Mutating a nanobody against a BolA family regulator

The site on this target, a BolA family transcriptional regulator from Alphaproteobacteria, sets nonpolar side chains among charged ones. A binder had to cover the target's A51, I55, A59, M63 and I67 while accommodating its R57, R62, D66 and K69, which are costly to strip of water without a polar partner. All structures and effects described here were predicted by a model, and none was tested experimentally.

Target sequence: MTVKKNIEKKLNNQLQPTLLEVIDESALHAGHAHSRPEGETHFRVRVASSAFNDISRIAAHRMVHDIIKDELSGPIHALSLETIKP

Starting nanobody: EVQLVESGGGLVQPGGSLRLSCTTSTSGKRPHVTGWYRQAPGKQRELVASIWRVGFATYADSMKGRFTISRDNARNTVFLEMNNLTTEDTAVYYCNAEAPITEDEDQDYWGQGTQVTVSS

In silico complex, binder last:
Amino acid sequence: MTVKKNIEKKLNNQLQPTLLEVIDESALHAGHAHSRPEGETHFRVRVASSAFNDISRIAAHRMVHDIIKDELSGPIHALSLETIKP
Amino acid sequence: EVQLVESGGGLVQPGGSLRLSCTTSTSGKRPHVTGWYRQAPGKQRELVASIWRVGFATYADSMKGRFTISRDNARNTVFLEMNNLTTEDTAVYYCNAEAPITEDEDQDYWGQGTQVTVSS
Repeated sequence: MTVKKNIEKKLNNQLQPTLLEVIDESALHAGHAHSRPEGETHFRVRVASSAFNDISRIAAHRMVHDIIKDELSGPIHALSLETIKP
Repeated sequence: EVQLVESGGGLVQPGGSLRLSCTTSTSGKRPHVTGWYRQAPGKQRELVASIWRVGFATYADSMKGRFTISRDNARNTVFLEMNNLTTEDTAVYYCNAEAPITEDEDQDYWGQGTQVTVSS
């Protein structure tokens, strides 16, 4: 299963989002030291979920980082993250 | 204001098990994450496990599947099941909760701690 698919699966399972965009932006960073030929090193994630209601934006970001910790500690070198309250 | 009451500590033999409980009460914003930290004599306080209000749990790498955190939302209680205990698990265990102040700032709240002693 690809890194993109793992991220999507984990966020769907844990947050049941009303909006989920997971975009592999590795091609925009080709040739940088952190890129690998297969891609999947740079992601943009936008996620809307009622799980973010009544919590701080910092906590919402931390929650997403916790959910995809394995991907962030492994193949991913950069994450652009937007957490949205519905 | 969040108040935390821990219970369930005590003396146990190596290989034994304990279940810690942390009950929260609040007059303000509810905690979004609750967890357990521990501090052994002469050591720094360290994370054991935490659980988000939505039910997602995170564990310190060193706990290696021996500990399980869970929550009972109806009773505002978070539990730590500790199995296969060793003398290295001897510590004061503290419940911690984080609740929002603003969109960019959270407040930590701490219980008074419950002693766990693992001794033959």

Residues were numbered sequentially along each chain, without an antibody numbering scheme. Every mutation was in the binder, and the starting nanobody was the first running best.

Step 1. V33->Y in CDR1 was paired with E103->A in CDR3. V33 had grazed target R62, while E103 had hydrogen-bonded to the backbone of target R57 and I58 and formed a salt bridge with target K85. Predicted binding was judged equivalent, and neither mutation was kept. Y33 brushed target R62 and D66, A103 lost the polar contacts, and binder D104 lost its bridge to target R57. The contacts did not explain why these losses were tolerated.

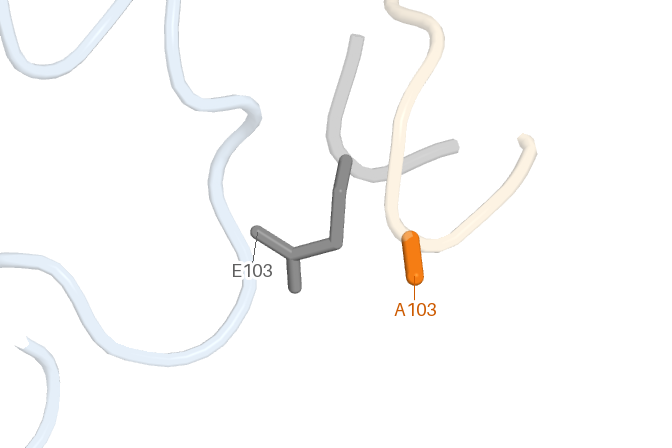
E103->A, with the old side chain gray and the new one orange; target residues, blue in the close-ups, were too distant to draw. The close-ups each come from a single predicted structure, whose polar contacts are dashed; the text goes by what most predictions agree on, which may be fewer bonds.

Step 2. V54->I and T58->N altered CDR2, where V54 had rested on target A51 and T58 had skimmed target D66. The pair was predicted to outperform the running best and replaced it. I54 reached target M63 as well as A51, while N58 and the backbone of binder Y59 hydrogen-bonded to target K69. Either added nonpolar coverage or the new bonds could have been responsible.

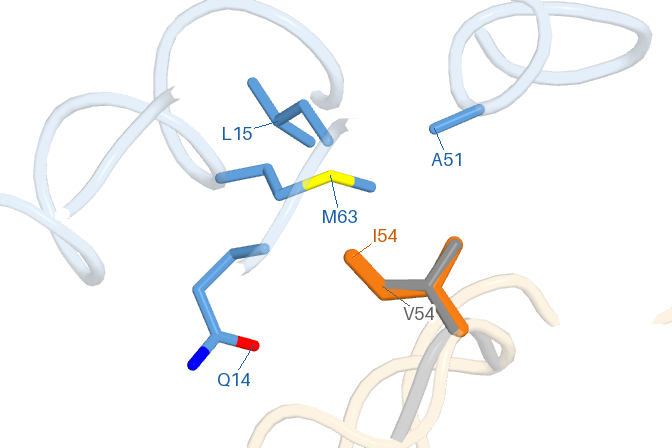
V54->I with target Q14, L15, A51 and M63.

Step 3. F56->Y added a hydroxyl to a CDR2 ring lying against target Q14, D66 and I67. The model suggested that affinity stayed where it was, so F56 remained. Tyrosine kept the packing and bonded to the backbone of target D66, but binder Y59 lost its bond to target K69, perhaps cancelling the gain.

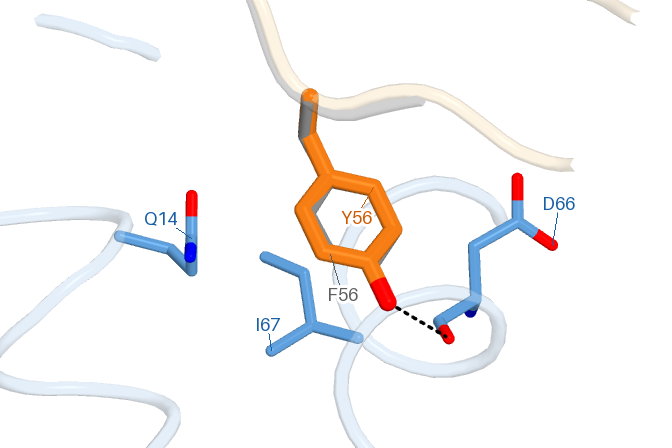
F56->Y with target Q14, D66 and I67.

Step 4. V33->D placed an acid where valine had only grazed target R62. Against the running best, its computed binding was judged equivalent, and it was set aside. D33 formed a salt bridge with that arginine, and binder E103 settled against target R57. The bridge may only have repaid the cost of desolvating the charges.

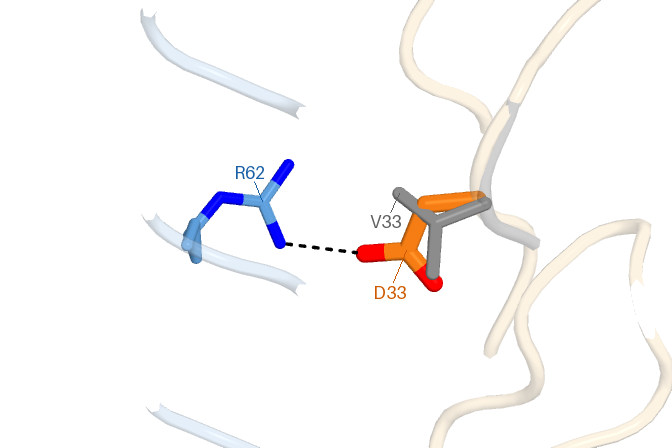
V33->D with target R62.

Step 5. R53->F replaced a CDR2 arginine in marginal contact with target N53, D54 and I55. The variant was expected to outperform the running best and was adopted. F53 packed against target A51, I55 and M63. A ring probably suited this nonpolar patch better than a charged group, even though binder I54 left target A51 and binder E103 lost its backbone bond to target I58.

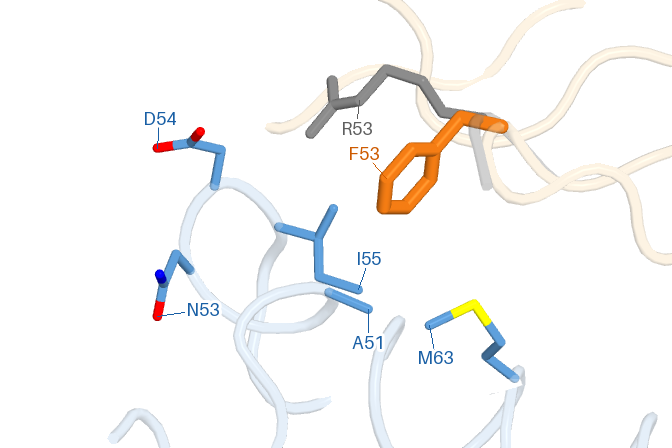
R53->F with target A51, N53, D54, I55 and M63.

Step 6. R30->K in CDR1 accompanied P100->A in CDR3. R30 had made no lasting target contact, and P100 had brushed target D54 and S56. The model left affinity about where it was, and both were dropped. K30 likewise found no partner, while A100 rested on target I55, apparently adding too little to matter.

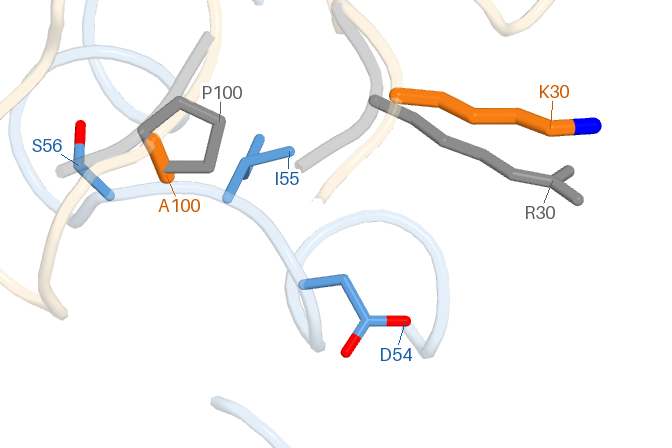
P100->A and R30->K with target D54, I55 and S56.

Step 7. T102->S and E105->G shortened two CDR3 residues that had each skimmed target S56. Predicted binding was judged equivalent, so the running best stood. S102 had no persistent contact and G105 remained marginal, suggesting that neither original side chain contributed much.

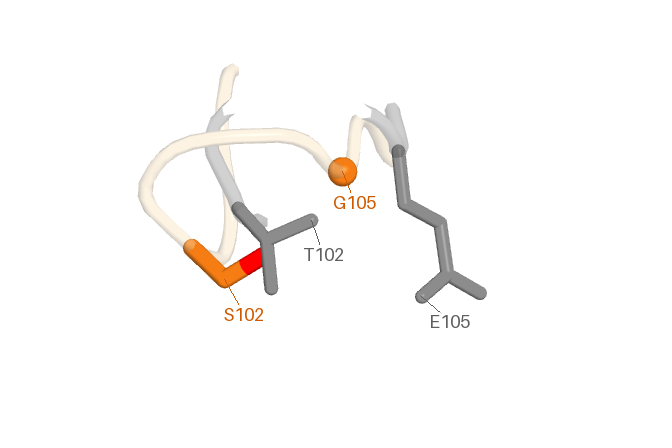
E105->G and T102->S, with no target residue near enough to draw.

Step 8. Y59->H in CDR2 came with D106->R in CDR3. The Y59 backbone had bonded to target K69, and D106 to target S56. The running best was predicted to remain the better binder and was retained. H59 preserved the backbone bond, whereas R106 lost its hydrogen bond and brought a positive charge near target R62. Repulsion was the likelier cause, although the mutations were not separated.

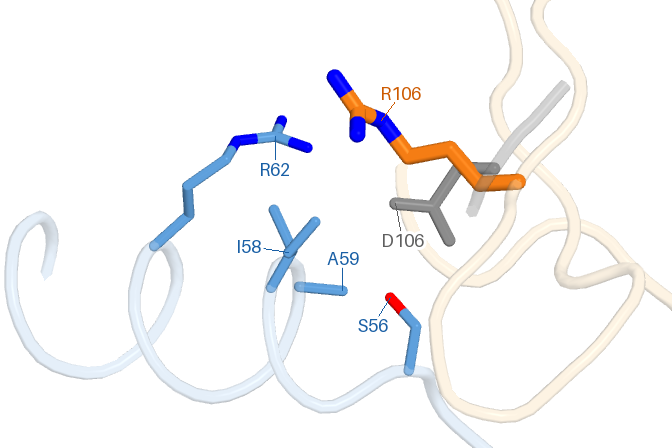
D106->R with target S56, I58, A59 and R62.

Step 9. E105->G was tried alone, removing the glutamate that had grazed target S56. Modelled affinity stayed about the same, and the mutation was not kept. Glycine made similarly faint contact, consistent with a peripheral position.

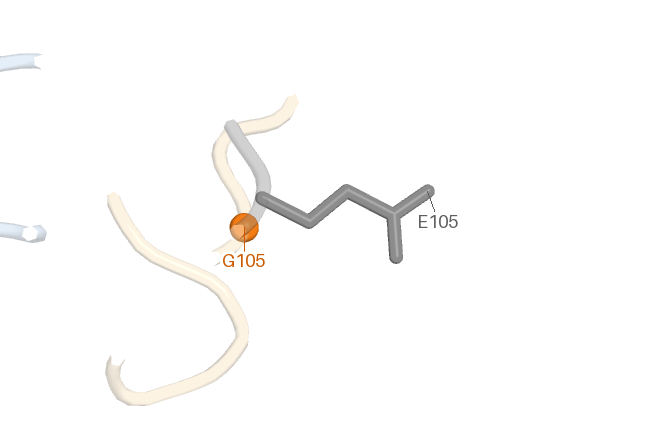
E105->G, with no target residue within drawing range.

Step 10. F56->V was combined with T102->S. F56 had covered target Q14, D66 and I67, and T102 had lain lightly against target S56. Predicted binding was judged worse, and the pair was rejected. V56 retained target Q14 and I67 but no longer packed against D66, while S102 stayed marginal. Since serine had been tolerated in step 7, losing the ring was the more plausible cause.

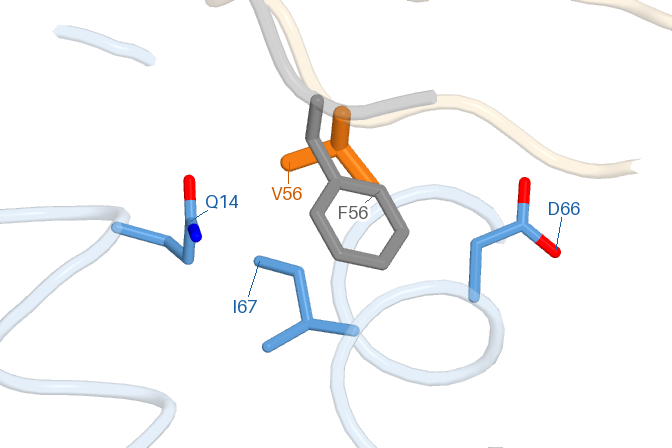
F56->V with target Q14, D66 and I67.

Step 11. V33->L lengthened the side chain at the fringe of target R62. The variant was predicted to outperform the running best and took its place. Leucine itself still only grazed the arginine. Elsewhere, binder N58 bonded to target D66, binder P100 packed against target I55, and binder E103 regained its backbone bond to target I58, while binder Y59 lost its bond to target K69. The benefit was probably indirect, through a shift in how the loops sat.

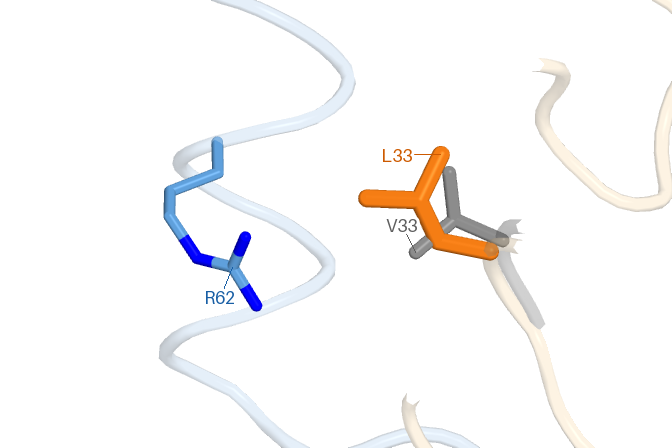
V33->L with target R62.

Step 12. F56->N substituted a small amide for the ring spanning target Q14, D66 and I67. The model suggested lower affinity, so phenylalanine stayed. N56 packed only against target I67, and binder F53 and E103 lost contacts with target I55 and I58, respectively. As with valine, the side chain seemed too small to cover this surface.

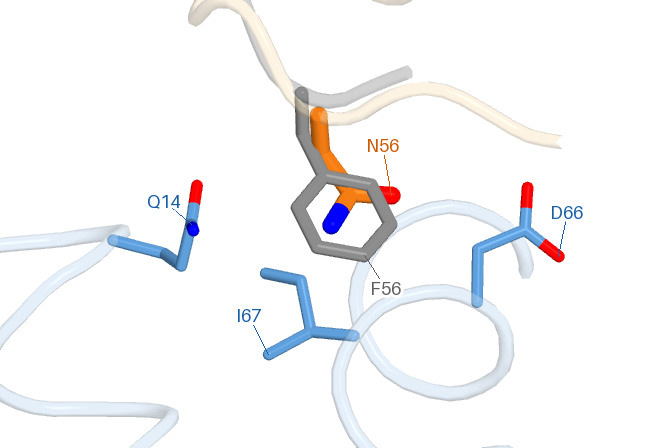
F56->N with target Q14, D66 and I67.

Step 13. D104->Y removed the CDR3 acid that had formed a salt bridge with target R57. Computed binding was judged equivalent, and D104 was retained. Tyrosine lay against the same arginine, while binder P100 slipped off target I55. Aromatic packing may have compensated for the lost charge pair.

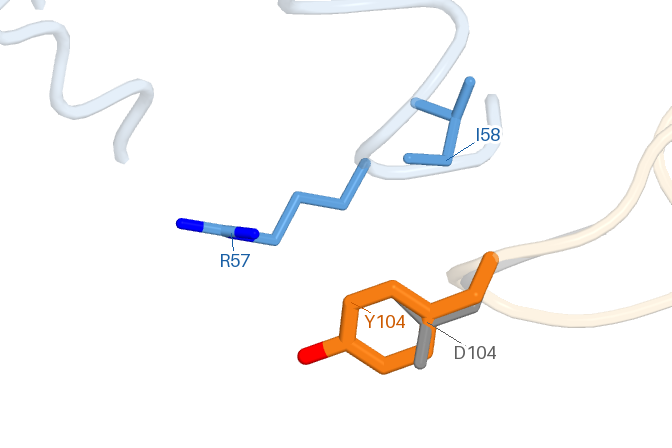
D104->Y with target R57 and I58.

Step 14. F56->W and Y59->F exchanged two aromatic residues, the first seated on target Q14, D66 and I67, the second skimming target K69. The variant was expected to match the running best and was not adopted. W56 kept the packing and bonded to the backbone of target D66, and F59 remained marginal. Binder I54 and P100 lost contact with target Q14 and I55, respectively, possibly offsetting the new bond.

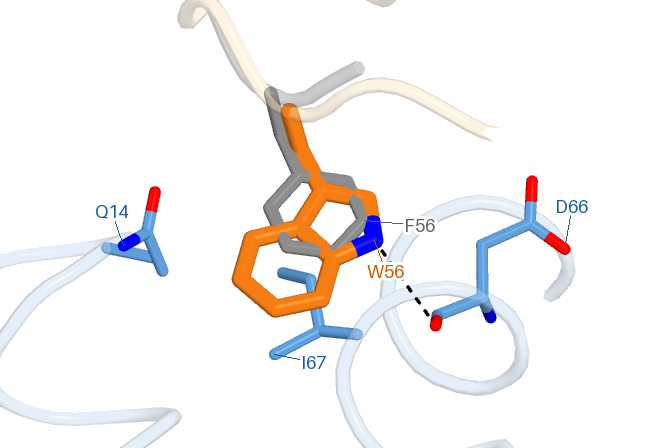
F56->W with target Q14, D66 and I67.

Step 15. N58->Y replaced an amide that had both touched and hydrogen-bonded to target D66. Modelled affinity was lower than before, and N58 stayed. Tyrosine packed against target D66 and K69 without that bond, and binder D61 gained a salt bridge to target K69. However, binder F53 left target I55 and binder E103 lost its bond to target I58, so the bulkier residue may have displaced the binder.

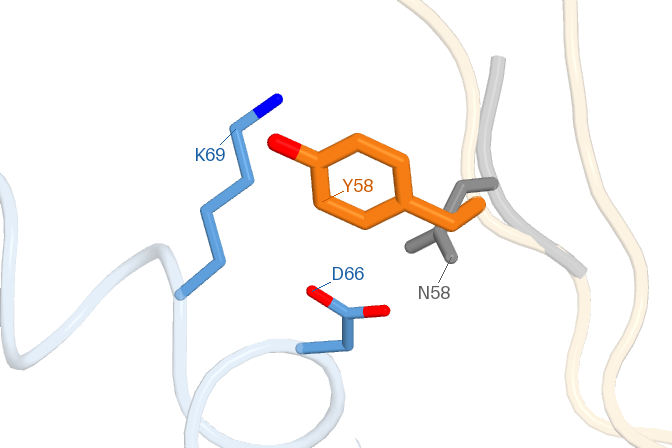
N58->Y with target D66 and K69.

Step 16. W52->L removed the CDR2 indole that had lain across target A59, R62 and M63 and hydrogen-bonded to target D66. Predicted binding was judged far worse, and the mutation was rejected. The model could not place this variant reliably, so no new contacts could be assigned. Leucine lacks both the broad face and the hydrogen-bond donor of tryptophan, and either loss could have mattered.

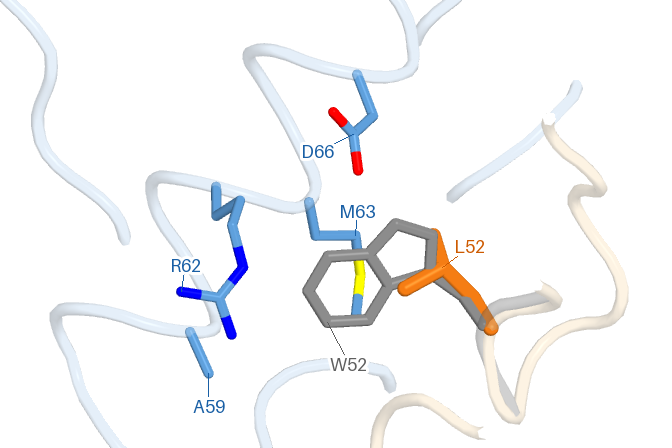
W52->L with target A59, R62, M63 and D66.

Step 17. D104->W put an indole in place of the acid paired with target R57. The variant was predicted to match the running best, which stood. W104 only brushed target S56, R57 and I58, and binder P100 and E103 lost contacts with target I55 and I58, respectively. The contacts did not account for this tolerance.

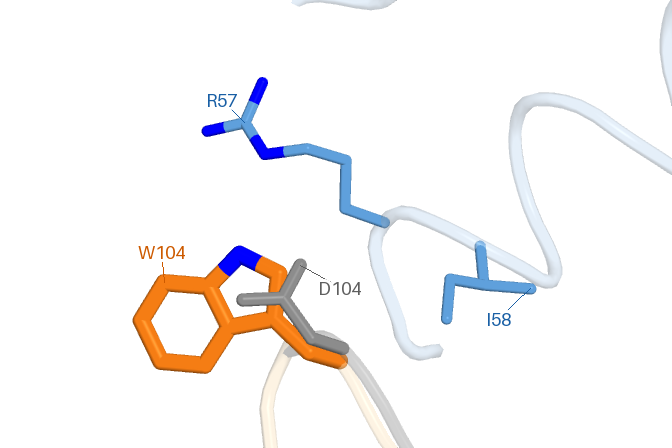
D104->W with target R57 and I58.

The best design overall came from step 11 and carried V33->L, R53->F, V54->I and T58->N. It was predicted to bind far better than the starting nanobody, with a confidently modelled interface.

Final nanobody: EVQLVESGGGLVQPGGSLRLSCTTSTSGKRPHLTGWYRQAPGKQRELVASIWFIGFANYADSMKGRFTISRDNARNTVFLEMNNLTTEDTAVYYCNAEAPITEDEDQDYWGQGTQVTVSS

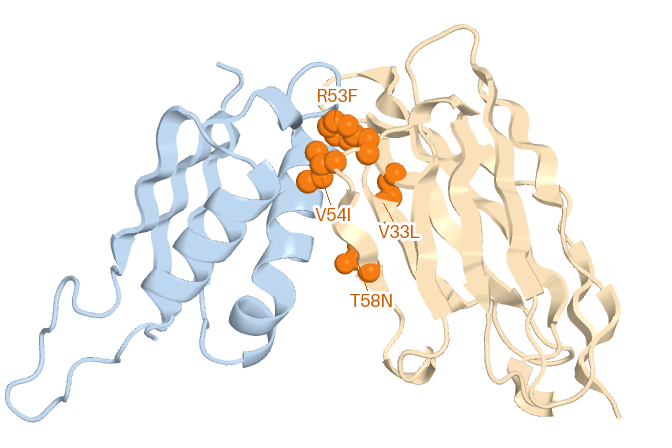
The final complex, with the target pale blue, the binder pale orange and the mutated side chains as orange spheres.

The predictions favored an interface carried mainly by the binder's CDR2: tryptophan at 52 to cover target A59, R62 and M63 and bond to D66, phenylalanine at 53 on target A51, I55 and M63, and an aromatic ring at 56 across target Q14, D66 and I67. Isoleucine at binder position 54 and a compact hydrogen-bonding asparagine at 58 were favored as a pair, and leucine at 33 appeared to help indirectly. Binder acids E98 and D106 complemented target R62, whereas binder positions 30 and 100 and those from 102 to 105 tolerated the substitutions tried. Added salt bridges or hydrogen bonds did not reliably improve predicted binding. The model argued against shrinking binder residues 52 or 56, placing a bulky ring at 58 and, less certainly, bringing a positive charge near target R62.